The target was a DUF2384 domain-containing protein from a Gammaproteobacteria bacterium.

Target sequence: MFARTADTIDEDLQIQAGADNLTRDELAEAGITGFFAIAREWGINNDEARILLGNPSRSRFYELRKGNPAACHSLGDDELDRLAYLTGIYAMLNILYSADSHTDWLRNESNLPADALYRPWGLGSPLQYMLSGQLKALSDIHEYVNAERGGM

Starting binder sequence: EEEEEEKLLLFLRFFKKTFNGDDDVEKLLEVVIKLAESIASSDERDAFAKLLKKYKKAKKKDDDDSEEAQRILITIFFTLFETIFFRRRRRR

Structure prediction before any mutation:
């Protein structure tokens, strides 16, 4: 992080601190808003949504679902990564499929081996894998779908 | 550089408003286009161009309330959101 000169610090202390906090805070608020819109479209319930967010307490989850700014601003790097992966997965699936089709894709169960050819989730569906609660699962699905988009 | 930071903040605010209600979708599109032009890599620029073509095609039906056009616009927003977030995380 690069600090500005002393002459601009007084003005920029308000703007810089606000902009750095505001940028991260705005990103967190936007990510949470987008996540719950995605969750509605994917038809997942609150317990599943909590898992995707990294299992926050039920109280914290409720505050996030309400869009409470303080709750959103308290998200750490792990939760922000989850939001980035989830929004990226949503966007790439919409490039690849129709709205109805990408929701079916998430739930399409497979009994083929995990490495049947570029499929990290093994048996079951992509959503089941994502619901393991691991950040790696989100990263794996994100990478897979990103590779499929690049093949278009 | 400072202009690009200001555009990023404006984008994040409009992105949030899009999912709280359908406010100023055209303003958000304008910001998205400018931000994508200023920060996109060649790979990201190609993906953006494909999405923009789809959006323009959907809007050509003279149908501002087209669900397809709105879905494509939301897809563009999330594509940029992911890119911006990961770019910030890699900045160290």
């Amino acid at each position: 992080m690069f600090a500005r000169t002393a002459d601009t610090i007084d003005e920029d202390l308000q703007i810089q601190a606000g902009a750095d906090n505001l940028t991260r805070d705005e990103l967190a608020e936007a990510g949470i808003t987008g996540f719950f819109a995605i969750a509605r479209e994917w038809g997942i319930n609150n317990d599943e949504a909590r898992i995707l967010l990294g299992n926050p307490s039920r109280s914290r989850f409720y505050e996030l679902r309400k869009g409470n700014p303080a709750a959103c601003h308290s998200l750490g790097d792990d939760e922000l990564d989850r939001l980035a992966y989830l929004t990226g997965i949503y966007a790439m699936l919409n490039i690849l499929y129709s709205a109805d089709s990408h929701t079916d894709w998430l739930r399409n169960e497979s009994n083929l081996p995990a490495d049947a050819l570029y499929r990290p989730w093994g048996l079951g569906s992509p959503l089941q894998y994502m619901l393991s609660g691991q950040l790696k699962a989100l990263s794996d699905i994100h990478e897979y779908v990103n590779a499929e988009r690049g093949g278009m | 550089e400072e202009e690009e930071e200001e555009k990023l903040l404006l984008f994040l605010r409009f992105f949030k408003k899009t999912f709280n209600g359908d406010d100023d979708v055209e303003k958000l599109l304008e910001v998205v286009i400018k931000l994508a032009e200023s920060i996109a890599s060649s790979d990201e620029r190609d993906a953006f161009a494909k999405l923009l073509k789809k959006y323009k095609k959907a809007k050509k039906k003279d149908d501002d309330d087209s669900e397809e056009a709105q879905r494509i616009l939301i897809t563009i927003f999330f594509t940029l959101f992911e890119t911006i977030f990961f770019r910030r995380r890699r900045r160290r």

Every structure and binding effect described here was predicted by computer, not measured.

## Candidate 1: position 74

Mutating I to K at position 74, in the binder's fourth helix, improved the modelled interface. The isoleucine had only grazed target Y90. Lysine rested against that ring and also formed a salt bridge with target E41, probably because its long chain offers both a packing surface and a charged tip. This candidate became the reference, the design on which further mutations were built and judged.

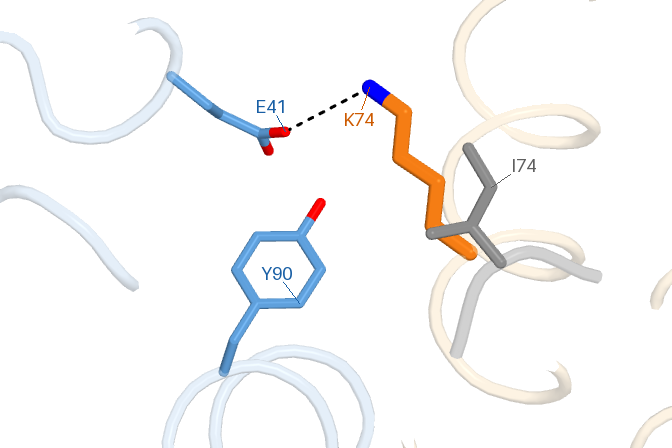
I to K at position 74, with the old side chain in gray, the new one in orange, and target E41 and Y90 in blue. Throughout, dashed lines are the polar contacts of just the one model drawn; a bond that most other predictions lack is treated as absent in the text.

## Candidate 2: positions 13 and 81

With R to Y at position 13 and F to H at position 81, the binder was far less likely to bind, by the model. Its R13, in the first helix, had only brushed target E26, whereas F81, in the fourth, lay against target L27, A30, G31 and T87. No reliable bound structure emerged. Polar histidine may have suited that mostly nonpolar patch poorly, though neither mutation was tested alone.

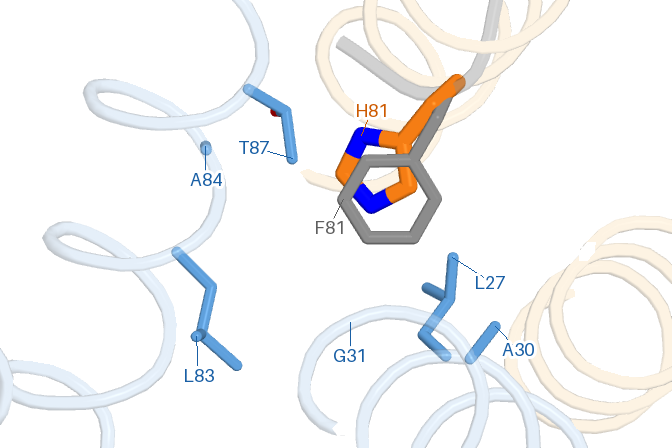
F to H at position 81, overlaid on the reference pose, with target L27, A30, G31, L83, A84 and T87.

## Candidate 3: positions 12, 81 and 92

This candidate combined L to E at position 12, F to E at position 81 and R to M at position 92, and was far inferior by the score. Binder L12 and F81 had both touched target L27, while the binder's terminal R92 had no consistent partner. The model could not place the candidate with confidence, plausibly because burying carboxylates against nonpolar surface is costly.

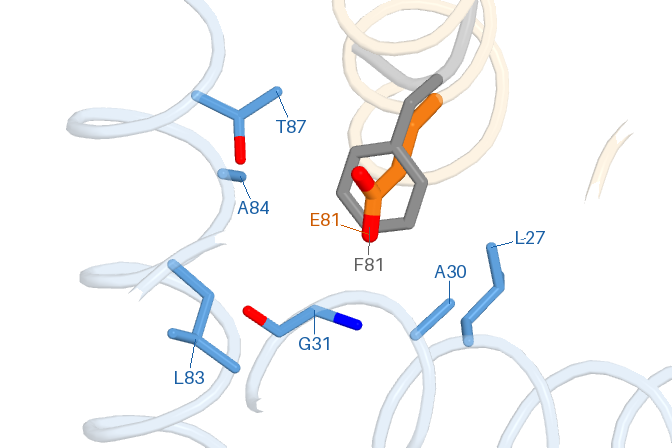
F to E at position 81, with target L27, A30, G31, L83, A84 and T87.

## Candidate 4: positions 16 and 78

After K to Y at position 16 and F to Y at position 78, the modelled interface deteriorated sharply. Binder K16 had formed salt bridges with target E26 and E29, and binder F78 had nestled among target G34, I38, T87 and Y90. The new pose was uncertain. Losing the charge, adding a hydroxyl to a snug site, or both could have been responsible.

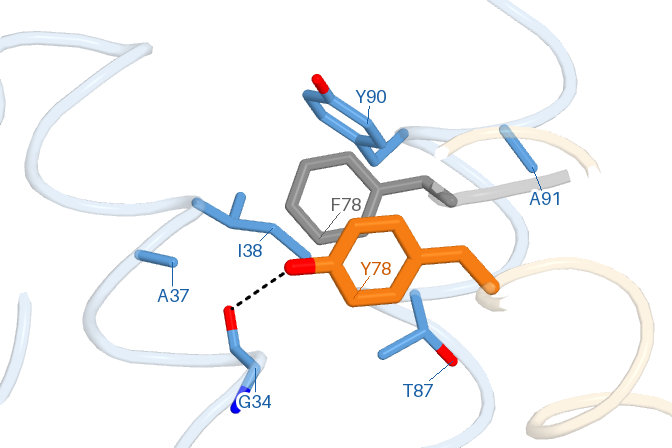
F to Y at position 78, with target G34, A37, I38, T87, Y90 and A91.

## Candidate 5: position 12

On its own, L to R at position 12 was inferior by the score. The leucine had sat against target E26 and L27, but arginine merely skimmed E26, forming no salt bridge despite the opposite charges. The binder shifted, its K16 lost the bridge to target E29, and its R88 left target T23. Compact nonpolar packing here seemed to help seat the first helix.

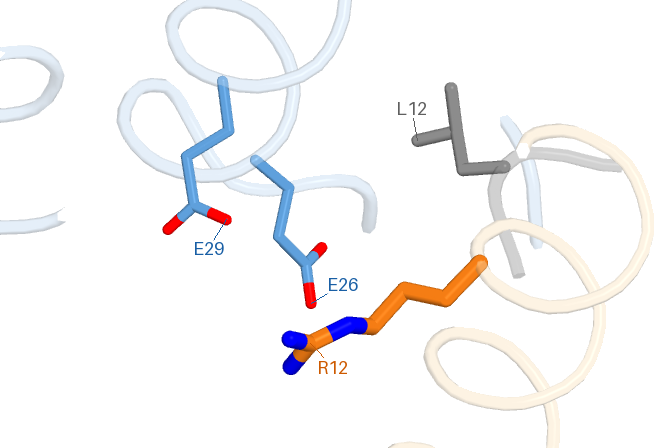
L to R at position 12, with the old binder overlaid on the new pose beside target E26 and E29.

## Candidate 6: positions 82 and 92

Pairing E to D at position 82 with R to D at position 92 made binding less likely, by the model. Binder D82 kept the glutamate's contacts with target G88 and H142, including the hydrogen bond to H142, and position 92 still lacked a stable partner.

The pose moved, however. Binder K74 came off target Y90, binder F85 traded target D81 for L27, and binder L51 met target I95. The shorter acid may have pulled the helix out of place, but the charge reversal at the tail could also have mattered.

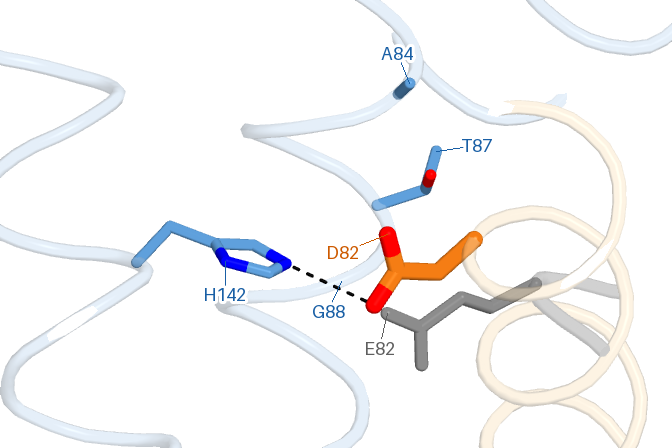
E to D at position 82, with target A84, T87, G88 and H142.

## Candidate 7: position 78

The single mutation F to H at position 78 caused a large deterioration in the modelled interface. Phenylalanine had filled the space between target G34, I38, T87 and Y90, and histidine yielded no convincing pose. A smaller, more polar ring was apparently a poor substitute in this pocket.

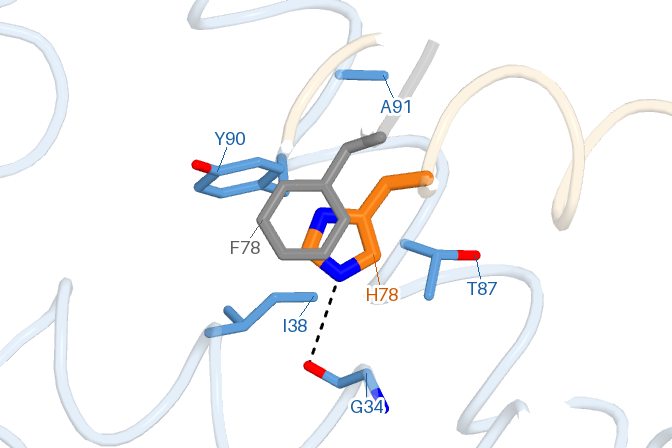
F to H at position 78, with target G34, I38, T87, Y90 and A91.

## Candidate 8: position 75

Changing T to F at position 75 left the candidate far inferior by the score. The small threonine on the fourth helix had fitted against target A91, N94 and I95. With phenylalanine, the model settled on no dependable arrangement, suggesting too little room for a bulky ring.

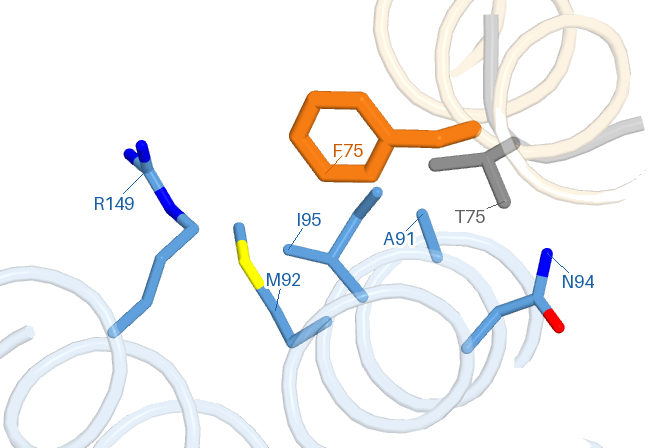
T to F at position 75, with target A91, M92, N94, I95 and R149.

## Candidate 9: position 74

A binder carrying K to G at position 74 was much less likely to bind, by the model. Glycine had no side chain to reach target E41 or cover Y90, and the pose became uncertain. Since the original isoleucine had supported a pose without the salt bridge, the lost packing or glycine's tendency to loosen helices probably contributed too.

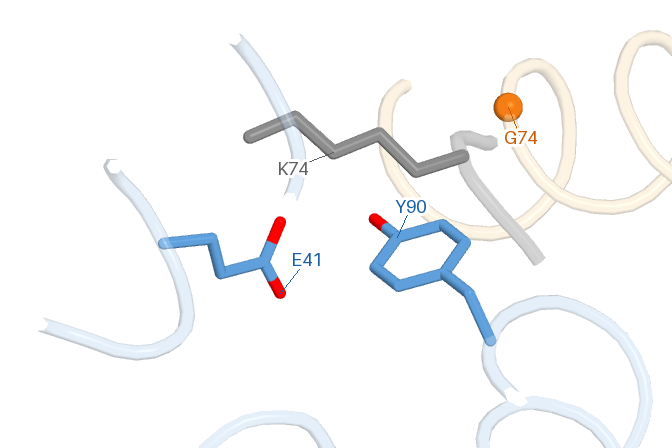
K to G at position 74, with target E41 and Y90.

## Candidate 10: positions 71 and 86

With R to E at position 71 and F to M at position 86, the modelled interface deteriorated. Binder R71 had donated hydrogen bonds to the target backbone at N94 and Y97, and binder F86 had leaned on target A84 and Y85. Glutamate cannot donate such bonds, a plausible cause, although the paired mutations and the lack of a trustworthy pose left this unsettled.

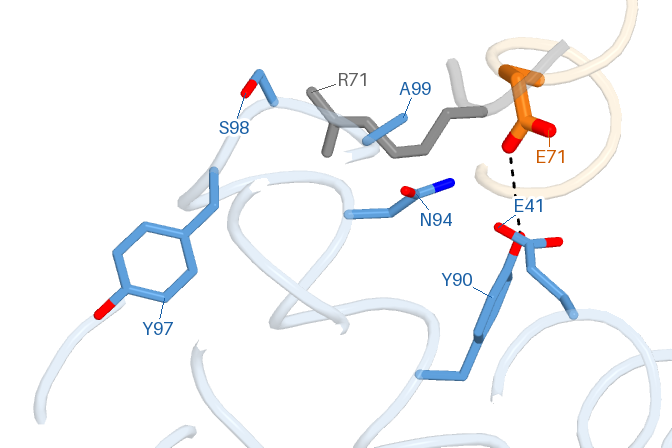
R to E at position 71, with target E41, Y90, N94, Y97, S98 and A99.

## Candidate 11: positions 9 and 86

The combination of L to I at position 9 and F to R at position 86 was superior by the score. Binder position 9 switched from target T23 and E26 to L22. Position 86 gave up target A84 and Y85 without finding a lasting replacement, while binder R13 gained packing against target E26, and binder F85 against target L27.

The ring at position 86 thus appeared dispensable, though the gain could not be assigned to either mutation. Both were carried into the new reference.

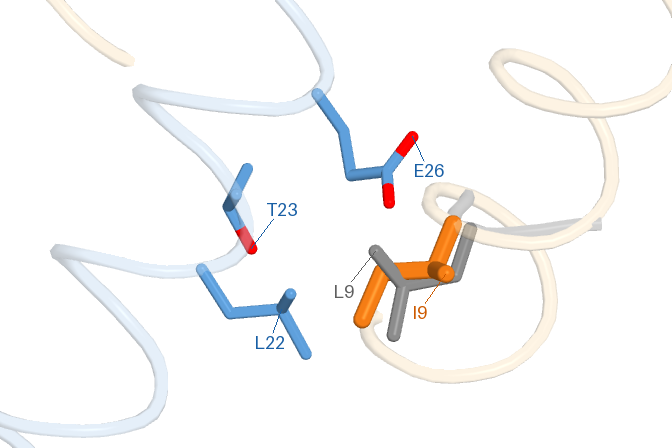
L to I at position 9, with target L22, T23 and E26.

## Candidate 12: positions 71 and 78

Together, R to K at position 71 and F to Y at position 78 made the candidate far less likely to bind, by the model. Lysine kept the hydrogen bond to the backbone of target Y97 but lost the one to N94. Tyrosine retained the phenylalanine's neighbors and added a hydrogen bond to the backbone of target G34.

These modest contact changes did not explain so large a drop. Tyrosine 78 had also featured in candidate 4, hinting that its hydroxyl was costly to bury, but it was never tested alone.

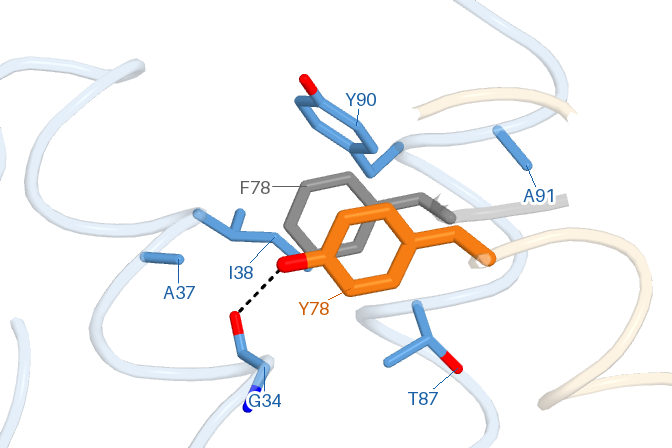
F to Y at position 78, with target G34, A37, I38, T87, Y90 and A91.

## Candidate 13: positions 19 and 88

Introducing F to I at position 19 and R to Y at position 88 left the modelled interface about as good as before. Binder position 19 moved from target A37 to T33, and position 88 exchanged target T23 for R24 while keeping L27. Binder L8 lost target T23, and binder E5 drew away from the similarly charged target D20. Gains and losses may have cancelled, and neither mutation was kept.

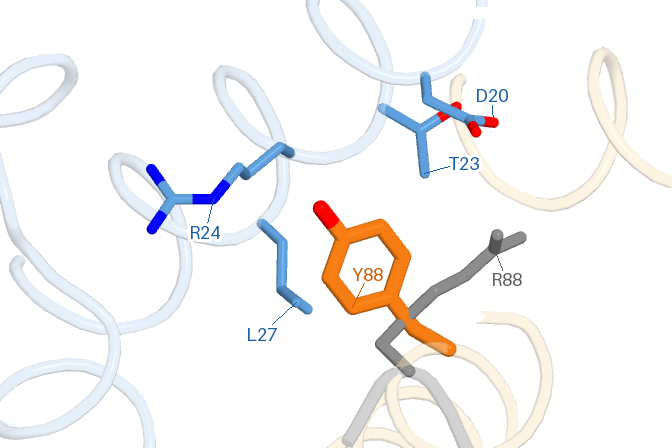
R to Y at position 88, with target D20, T23, R24 and L27.

## Candidate 14: position 78

Tested alone, F to I at position 78 proved far inferior by the score. No credible pose replaced the packing against target G34, I38, T87 and Y90. Isoleucine is nonpolar but shorter and branched, so the pocket seemed to need phenylalanine's size and flat shape as well as its hydrophobicity.

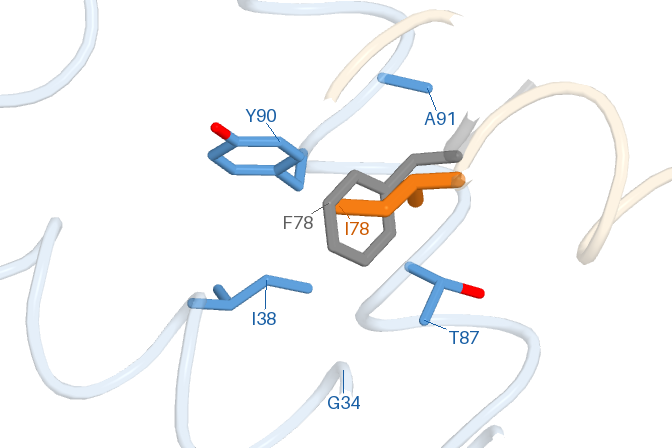
F to I at position 78, with target G34, I38, T87, Y90 and A91.

## Candidate 15: positions 5, 81 and 88

This candidate combined E to D at position 5, F to L at position 81 and R to Y at position 88, and the modelled interface improved greatly. Binder D5 stayed near the like charge of target D20 and lost the hydrogen bond to T23, a target residue that binder L8 also left. Binder L81 kept target A30 and T87 but released L27 and G31. Where arginine had touched target T23 and L27, binder Y88 lay against target R24, L27 and L80 and hydrogen-bonded to R24.

Unlike histidine or glutamate, leucine kept position 81 nonpolar. Its smaller size may have let Y88 settle more fully than in candidate 13, though no mutation could be credited individually. All three entered the new reference.

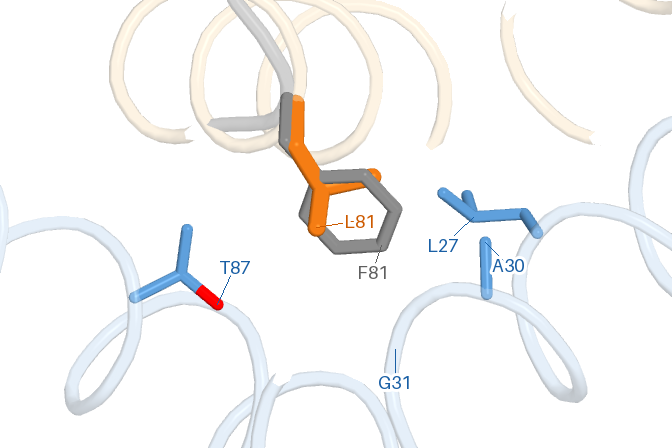
F to L at position 81, with target L27, A30, G31 and T87.

## Candidate 16: positions 16 and 84

With K to Q at position 16 and I to V at position 84, binding was about equally likely, by the model. Glutamine replaced the salt bridges to target E26 and E29 with a hydrogen bond to E26, while still lying along E29 and A30. Valine, like isoleucine, touched target L27. The charge at position 16 therefore seemed optional in this setting, and the reference stayed unchanged.

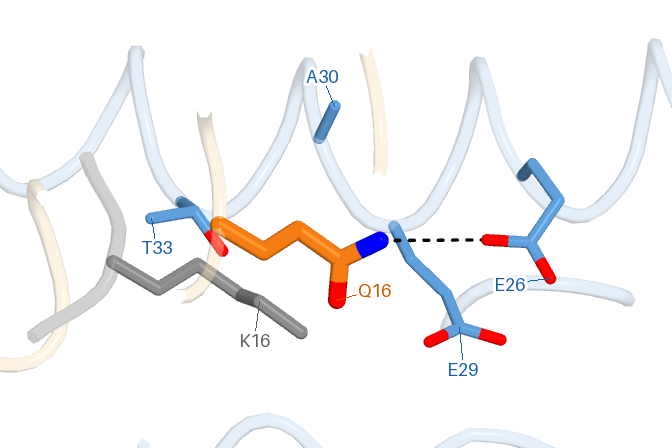
K to Q at position 16, with target E26, E29, A30 and T33.

## Candidate 17: positions 15 and 20

Two first-helix mutations, F to Y at position 15 and N to H at position 20, gave a candidate far inferior by the score. Binder F15 had covered target A30 and G34, but tyrosine kept only A30, and position 20 lost its faint contact with target T33. Binder L12 and K16 both came off target A30, although binder T75 gained target N94. The added hydroxyl may have unseated the helix, but an effect of the histidine could not be excluded.

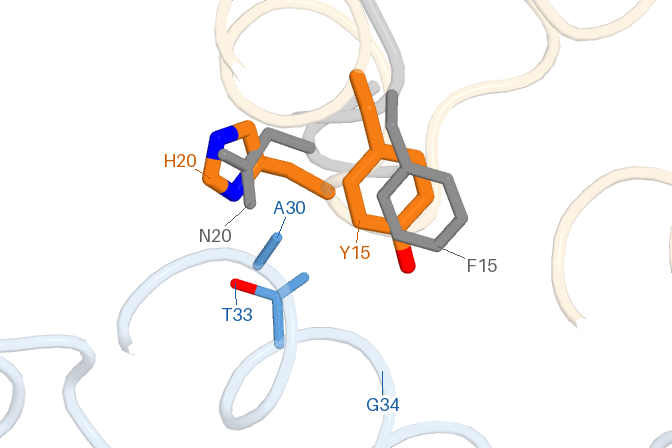
F to Y at position 15 and N to H at position 20, with the old binder overlaid on the new pose beside target A30, T33 and G34.

## The resulting design

Candidate 15 was the best overall, with a confidently predicted interface, and was far more likely to bind than the starting design, by the model. It carried E to D at position 5, L to I at position 9, I to K at position 74, F to L at position 81, F to R at position 86 and R to Y at position 88.

Final binder sequence: EEEEDEKLILFLRFFKKTFNGDDDVEKLLEVVIKLAESIASSDERDAFAKLLKKYKKAKKKDDDDSEEAQRILKTIFFTLLETIFRRYRRRR

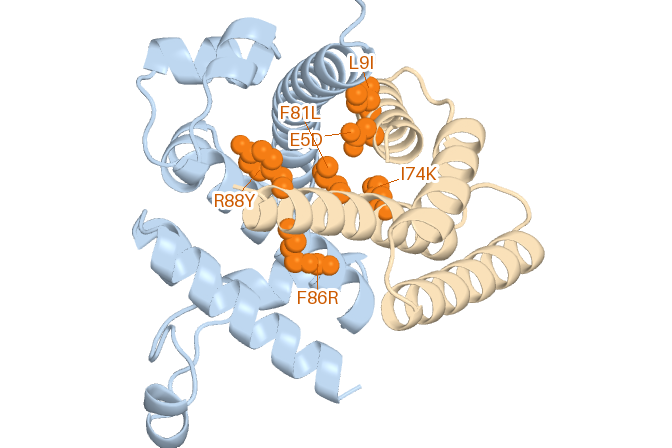
The whole final complex, with the target in pale blue, the binder in pale orange and side chains that differ from the start as orange spheres.

## What the predictions favored

The predictions favored a nonpolar core along the binder's fourth helix. F78, against target G34, I38, T87 and Y90, was the clearest requirement, since every candidate with histidine, isoleucine or tyrosine there fared far worse. Binder L81, I84, F85 and Y88 extended the packing across the target surface around L27, A30 and L80. On the first helix, nonpolar L12 and F15 covered the stretch from target E26 to G34.

Polar contacts framed that core. The favored design had arginine at position 71 to bond with the target backbone, lysine at 74 to reach target E41, and glutamate at 82 to meet target H142. Its R13 and K16 paired with target E26, although glutamine appeared acceptable at 16, and its C-terminal arginines met target D20, D77 and D81.

The results argued against charge at binder position 12, bulk at 75 and glycine at 74. With less certainty, because the mutations came in combinations, they also argued against polar residues at 81 and a ring hydroxyl at 15 or 78.